# Mutating a minibinder against an aminoglycoside phosphotransferase domain

The target was an aminoglycoside phosphotransferase domain-containing protein from Actinomycetota.

Target sequence: MIARATDLAMDVILRSWAGGDTQVVHGDLHEWNVHVVGSRLFAFDFEDVMLALPAQDVSISLYSSRLKASHHEIVKAFRRGYEEIAPWPVADEAQLAGFHAARQIMLMNYAARTLPLKEAEEYIDRVMPWLETYVRTYG

Starting minibinder: SKAKELLSQIIEVLEEEDDDDEVEEKLEELFEEFEEKADSEEEKQQMQVLFQFFFGGEFFSVFRLLKKR

Predicted starting complex, target first:
């Protein structure tokens, strides 16, 4: 399942990277990372490449919303605000979902490496249903 | 894309091999092969992009954790 999700998301990333403009995105991206993973605070090193694609930056900002019933409404509200200052950079729902899948896999890897086994398993089990839905939807 | 093929081969090794030393050995061989065969800077950039997106500089732990469960 994770291997299939990785395969699907690789195609999204490579297609997006080949066709997109790279840009330096300024802002408070670090504030968005503080509340992503349950009751534990996690700090992640986000390289310049993650700041280079506007669609990637939007996907990071909306990442936690993927688990909420209000996800679509949150995306619509965020888009309205974004379009006041720049064109919406996300091509379609598949691109957004693919970036979310890649980020979830990255965070699961980080949790597996850095957290005590029990905490890592609890996190992975909590978020896995979303990744299963991703594979079912786009697989 | 040779970068996509490499990542797929890495995942296959992580899921199939039980022995951590064998995993390390096979991954080293895969990286060496990629370095020799990558035809362009584009292929190398694609590799960096994929690894940064999926691993953030951290390698492979979720596949091994889930396999051992």
């Amino acid at each position: 399942m994770i291997a299939r999700a990785t395969d699907l998301a690789m195609d999204v990333i490579l297609r997006s990277w080949a066709g997109g403009d790279t840009q330096v995105v300024h802002g408070d991206l670090h504030e968005w990372n503080v509340h992503v993973v349950g009751s534990r605070l996690f700090a992640f090193d986000f390289e310049d490449v993650m700041l280079a694609l506007p669609a990637q930056d939007v996907s990071i900002s909306l990442y936690s919303s993927r688990l909420k019933a209000s996800h679509h409404e949150i995306v619509k509200a965020f888009r309205r605000g974004y379009e006041e200052i720049a064109p919406w950079p996300v091509a379609d729902e598949a691109q957004l979902a693919g970036f979310h899948a890649a980020r979830q896999i990255m965070l699961m890897n980080y949790a597996a490496r850095t957290l005590p086994l029990k905490e890592a398993e609890e996190y992975i089990d909590r978020v896995m249903p979303w990744l299963e839905t991703y594979v079912r939807t786009y697989g | 894309s040779k970068a996509k093929e490499l990542l797929s081969q890495i995942i296959e090794v992580l899921e199939e091999e039980d022995d951590d030393d064998e995993v390390e050995e096979k991954l080293e061989e895969l990286f060496e092969e990629f370095e020799e065969k990558a035809d362009s800077e584009e292929e190398k950039q694609q590799m960096q992009v994929l690894f940064q997106f999926f691993f953030g500089g951290e390698f492979f732990s979720v596949f091994r954790l889930l396999k051992k469960r």

All structures and binding effects here were model predictions, so experiments might show something different.

## The loop charges and the faces of helices 3 and 4

The first candidate was Glu58Arg+Arg69Tyr. Both binder residues sat in loops and formed salt bridges, Glu58 with target Arg113 and Arg69 with target Glu121 and Asp125. Predicted affinity fell relative to the starting design, which remained the working design. The candidate had no reliable pose. Losing complementary charges was a plausible cause, but the two mutations could not be separated here.

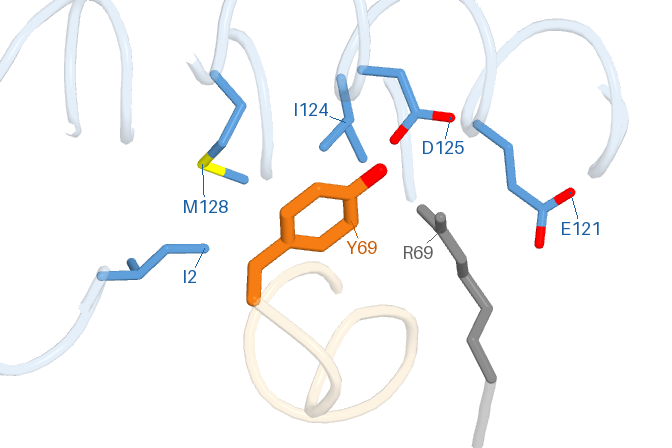
Arg69Tyr, laid onto the earlier pose near target Glu121 and Asp125, with the old side chain gray, the new one orange and target residues blue. These views use one predicted model apiece and draw its polar contacts as dashes; some don't hold up in repeat predictions, and the text doesn't count them.

Leu50Glu changed a helix 3 residue that rested against target Met10, Ile13 and Leu14. The calculation disfavored it, and Leu50 stayed. No dependable pose emerged, probably because a carboxylate pays heavily to give up its water among nonpolar side chains.

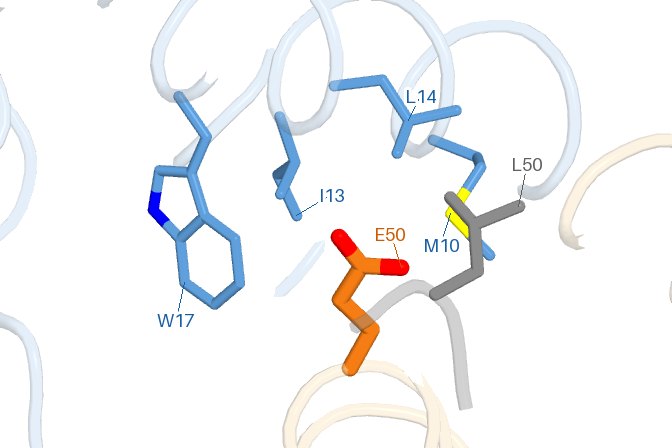
Leu50Glu beside target Met10, Ile13, Leu14 and Trp17.

In helix 4, Phe63Tyr added a hydroxyl to a ring that touched target Ile2. Predicted binding was essentially unchanged, so Phe63 was retained. Tyrosine kept the Ile2 contact and hydrogen-bonded to target Thr6, a bond that may only have replaced one with water.

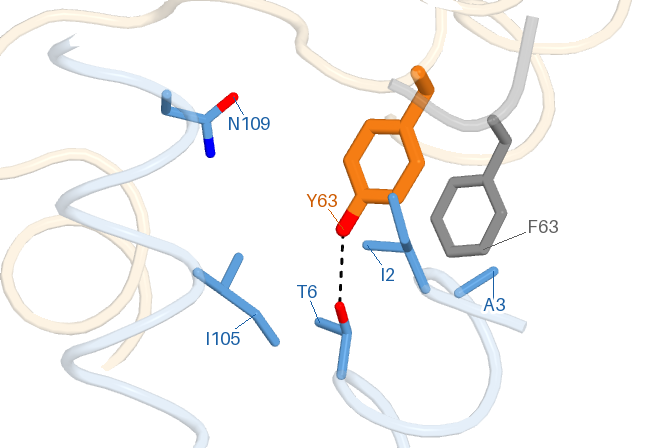
Phe63Tyr with target Ile2, Ala3 and Thr6.

Leu50Lys+Ser61Gln paired another change at Leu50 with one in helix 4, where Ser61 lay against target Ala112 and Arg113 and made a backbone hydrogen bond to Asn109. Predicted affinity fell sharply, and neither mutation was kept. The model could not place this binder with confidence. A charge facing the nonpolar patch was again a suspect, although Gln61 may have contributed.

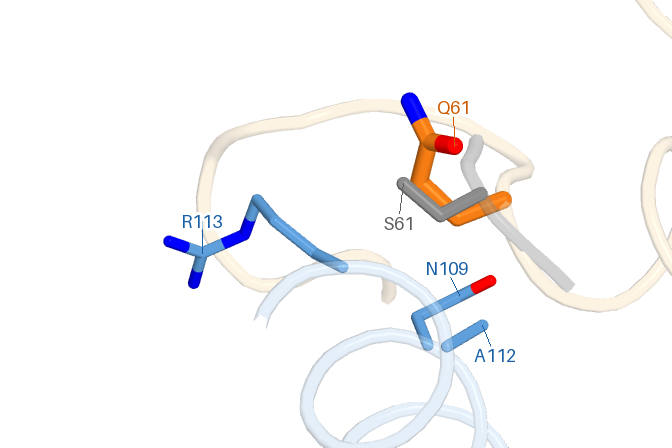
Ser61Gln near target Asn109, Ala112 and Arg113.

Val62Met lengthened a helix 4 side chain nestled against target Met108, Asn109 and Ile124, at a position whose backbone also bonded to Asn109. Predicted binding was weaker, and Val62 stayed. The pose was uncertain, leaving only the inference that this spot suited a compact side chain.

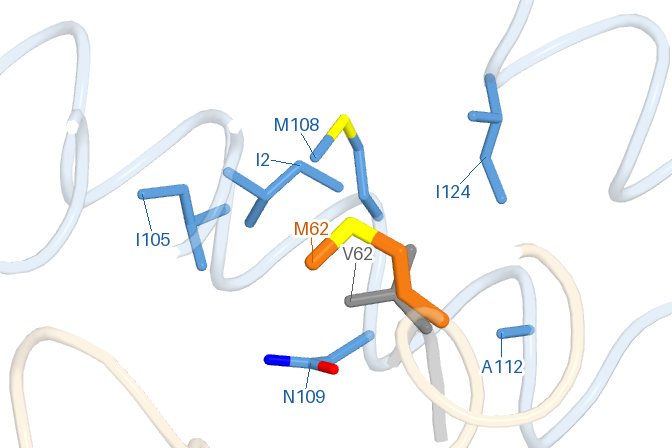
Val62Met, laid onto the earlier pose among target Met108, Asn109 and Ile124.

## Helix 1, the loops and helix 4

Leu7Arg+Arg69Ala altered helix 1, where Leu7 touched target Met10, along with the arginine that paired with target Glu121 and Asp125. The calculation strongly disfavored the pair, and it was dropped. No trustworthy pose was found. Removing the salt bridges or putting a long, charged side chain beside Met10 could each have been responsible.

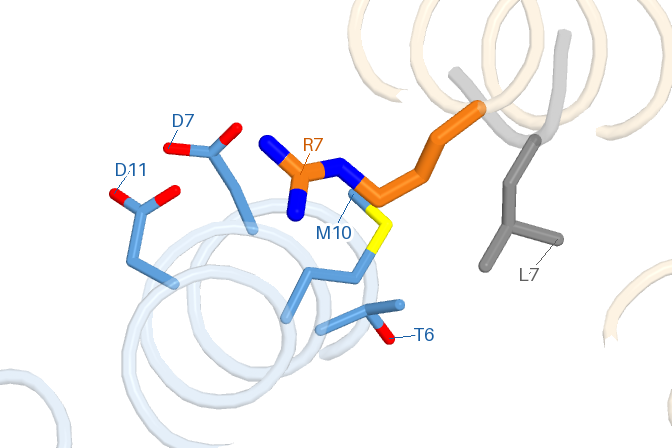
Leu7Arg, laid onto the earlier pose near target Asp7, Met10 and Asp11.

Glu58Arg then appeared alone, reversing the charge that had paired with target Arg113. Predicted affinity held about level, and the working design kept Glu58. The arginine found no lasting partner on the target. That salt bridge therefore seemed dispensable, which pointed to Arg69Tyr as the likelier problem in the first candidate.

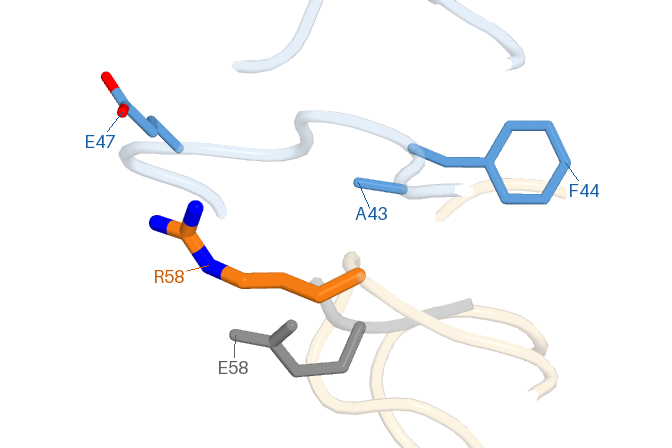
Glu58Arg, with the old binder laid onto the new pose and target Ala43, Phe44 and Glu47 drawn.

Leu7Ser+Phe59Leu shrank two residues: Leu7, next to target Met10, and Phe59 in helix 4, which had no consistent target contact. Predicted affinity rose substantially, and this became the working design. Leu59 settled against target Ile105 and Asn109, while Ser7 only grazed Met10 and Leu14.

The binder also shifted. Its Ala3, Ile11 and Glu15 gained contacts with target Leu14, Asp7 and Ala3, respectively, while its Lys4 left target Met10 and its Leu50 left both Met10 and Ile13. The smaller side chains may have allowed a better seating, but neither could be credited alone.

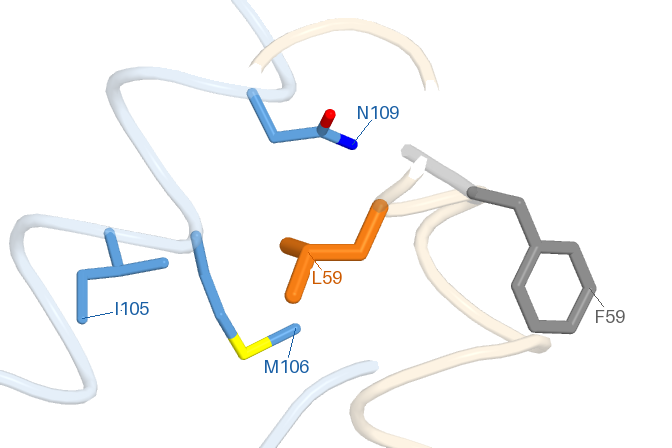
Phe59Leu beside target Ile105, Met106 and Asn109.

## The nonpolar faces of helices 3 and 4

Phe63Glu replaced a ring that now covered target Ile2 and Ala3. Predicted binding was much weaker, so the mutation was discarded. There was no credible pose to inspect. Since tyrosine had been tolerated earlier, the position seemed to accept a polar tip provided a ring still covered those nonpolar residues.

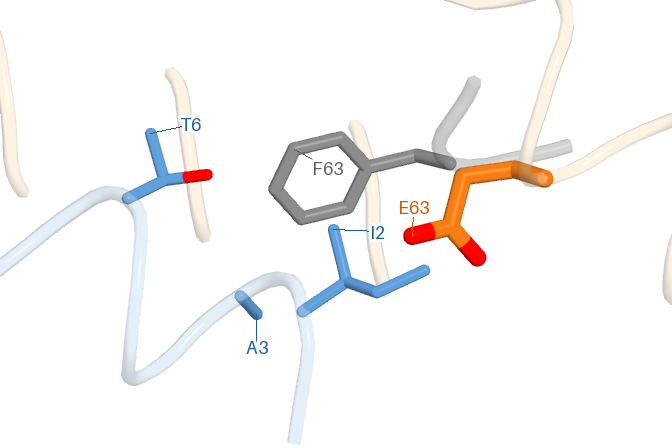
Phe63Glu near target Ile2, Ala3 and Thr6.

Val62Phe enlarged the residue that, in the shifted pose, contacted target Met108 and Asn109. It was heavily disfavored by the calculation, and valine remained. The ring reached further, to target Ile2, Ile105 and Ile124, and binder Gln52 picked up target Phe44. However, the backbone hydrogen bonds from binder positions 61 and 62 to Asn109 disappeared, as did the contacts of binder Ser61 with Ala112 and Leu65 with Ile124. Extra bulk probably pried helix 4 out of place, consistent with the methionine result.

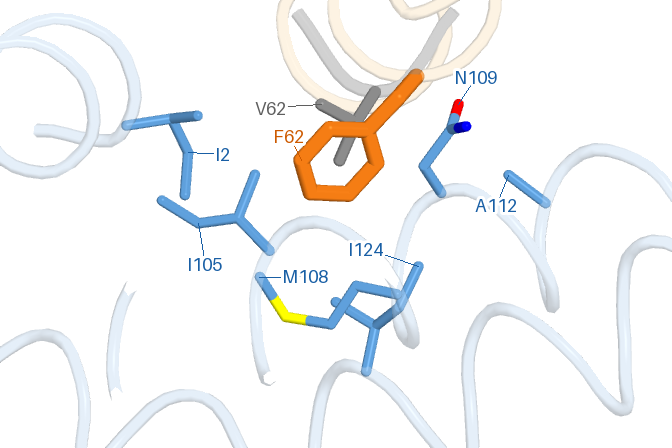
Val62Phe among target Ile2, Ile105, Met108, Asn109 and Ile124.

Phe53Leu+Phe60Tyr changed two binder aromatics. Phe53 in helix 3 spanned target Thr6, Met10, Ala102, Ile105 and Met106, whereas Phe60 in helix 4 only brushed Asn109. Predicted affinity fell steeply, and both phenylalanines were kept. Leu53 held only Met106, and Tyr60 remained marginal. The binder moved, gaining contacts elsewhere but losing those recently acquired by its Ala3, Ile11 and Glu15. An underfilled pocket at position 53 was the likelier explanation, though that mutation was not tested alone.

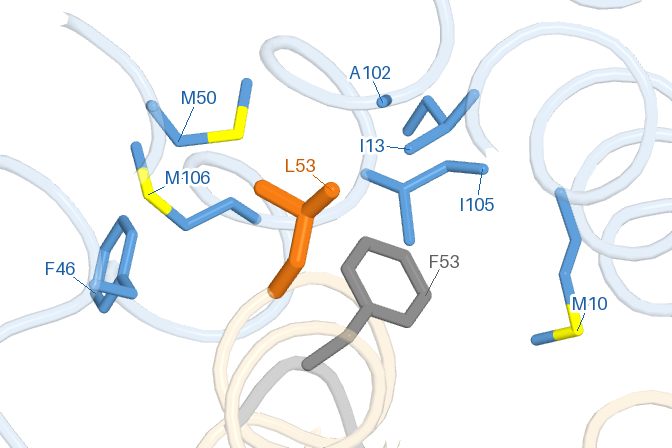
Phe53Leu with target Met10, Ala102, Ile105 and Met106.

Val49Thr swapped a methyl for a hydroxyl in a helix 3 residue that leaned on target Trp17. Predicted binding was far weaker, and Val49 stayed. Threonine hardly reached target Ile13 and Trp17. The pose moved, with binder Leu50 regaining target Met10 and binder Glu42 losing Ala18. Because valine and threonine are similar in shape, polarity beside the tryptophan was the probable cause.

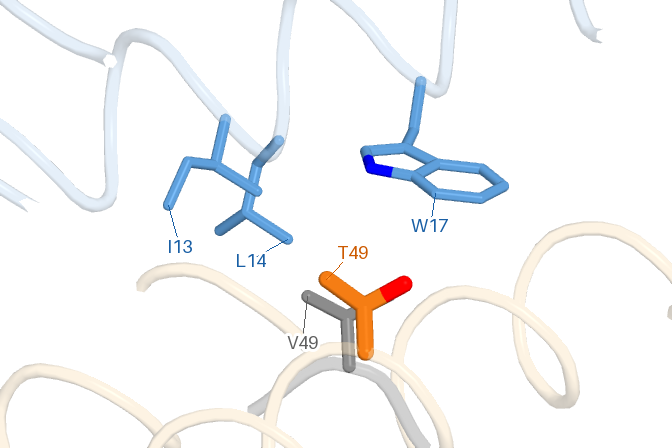
Val49Thr beside target Ile13, Leu14 and Trp17.

## Position 61 and the edges of the interface

Ser61Tyr put a ring where serine had met target Ala112 and Arg113 and bonded through its backbone to Asn109. The calculation favored it, and it joined the working design. Tyrosine kept the same partners, so the contacts alone did not explain the gain. A broad ring may have covered the alanine and the arginine's long side chain more fully.

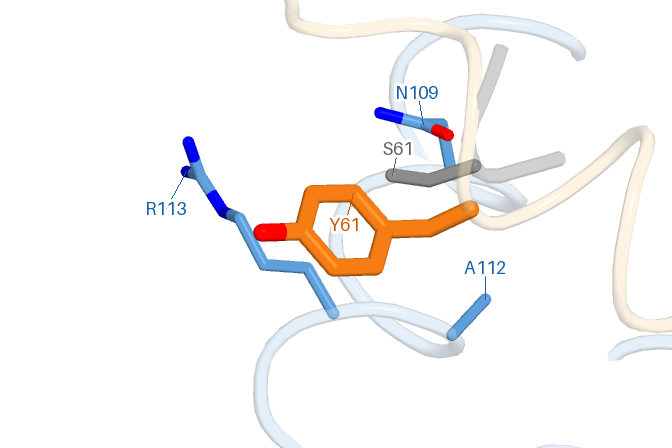
Ser61Tyr with target Asn109, Ala112 and Arg113.

Ser8Asn+Tyr61His changed that tyrosine along with Ser8, a helix 1 residue that skimmed target Asp7. Predicted affinity stayed about the same, and the working design was left as it was. Asn8 was just as peripheral, and His61 preserved the tyrosine's contacts, suggesting that a smaller ring could serve there too.

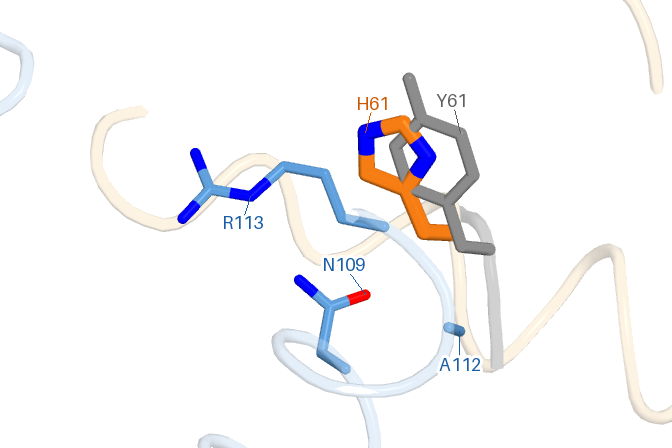
Tyr61His next to target Asn109, Ala112 and Arg113.

Lys4Tyr+Glu35Thr involved helices 1 and 2. Binder Lys4 formed a salt bridge and a hydrogen bond with target Asp7 and touched Asp11, while binder Glu35 lightly met target Val36 and Val37. The calculation showed no clear preference, so neither mutation was adopted. Tyr4 lay against target Asp11 and Leu14 and hydrogen-bonded to the Arg15 backbone, and Thr35 made no regular contact. The new packing may have offset the lost salt bridge.

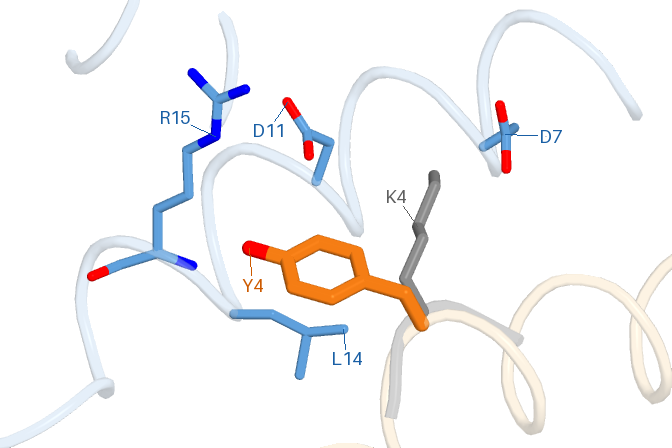
Lys4Tyr with target Asp7, Asp11, Leu14 and Arg15.

Ser7Gly+Glu42Gln altered Ser7, in slight contact with target Met10 and Leu14, and Glu42 in helix 3, which touched target Ala18. Predicted binding was much weaker, and the pair was not carried forward. Gly7 grazed only Met10, while Gln42 added a hydrogen bond to the Ala18 backbone. As the pose shifted, binder Phe53 traded target Met10 for Ile13, binder Lys4 regained Met10, and binder Leu59 reached Met106. Glycine may have loosened helix 1, but the contacts did not single out either mutation.

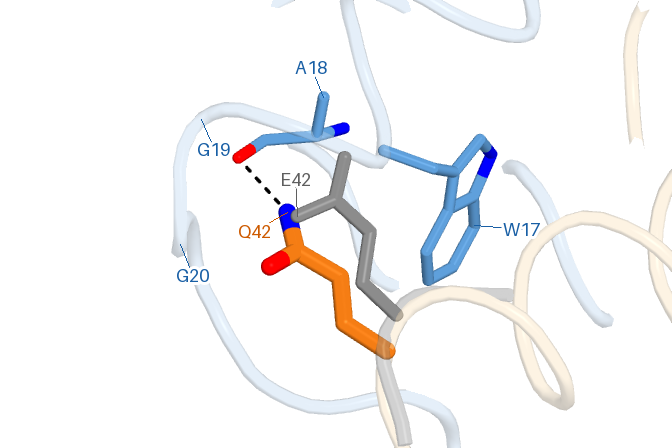
Glu42Gln near target Trp17, Ala18, Gly19 and Gly20.

## What the target wanted from a binder

The best design was Leu7Ser+Phe59Leu+Ser61Tyr, with a confidently modelled interface and much stronger predicted binding than the start.

Final minibinder: SKAKELSSQIIEVLEEEDDDDEVEEKLEELFEEFEEKADSEEEKQQMQVLFQFFFGGELFYVFRLLKKR

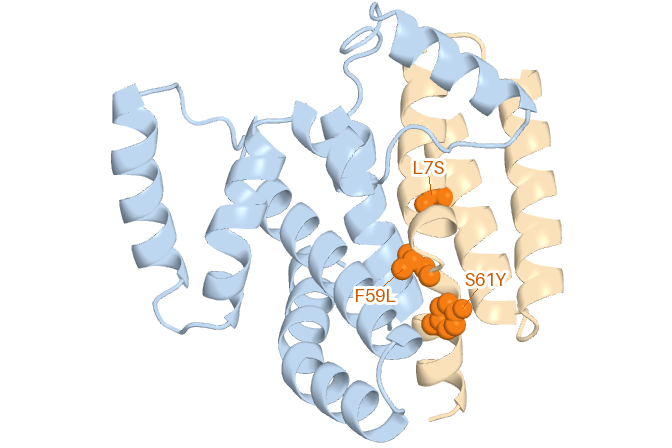
The final complex, with the target pale blue, the binder pale orange and the side chains changed from the start as orange spheres.

The predictions favored a nonpolar center on binder helix 3: valine at 49 against target Trp17, leucine at 50 against Leu14, and probably a full aromatic ring at 53 among Met10, Phe46, Ala102 and Met106. Binder Phe54 also covered target Thr6 and Met10, but was never varied.

On helix 4, they favored a compact valine at 62, with the binder backbone around it hydrogen-bonded to target Asn109. Rings suited position 61, over target Ala112 and Arg113, and position 63, over Ile2 and Ala3. Leucine at 59 was favored together with serine at 7.

Among the binder's charges, Arg69 opposite target Glu121 and Asp125 looked worth keeping, although it was only changed in combination. The salt bridges from positions 4 and 58 appeared replaceable.

The calculation argued against charge at 50 or 63, a hydroxyl at 49 and extra bulk at 62. Added contacts or hydrogen bonds did not by themselves raise predicted affinity, especially when existing ones were displaced.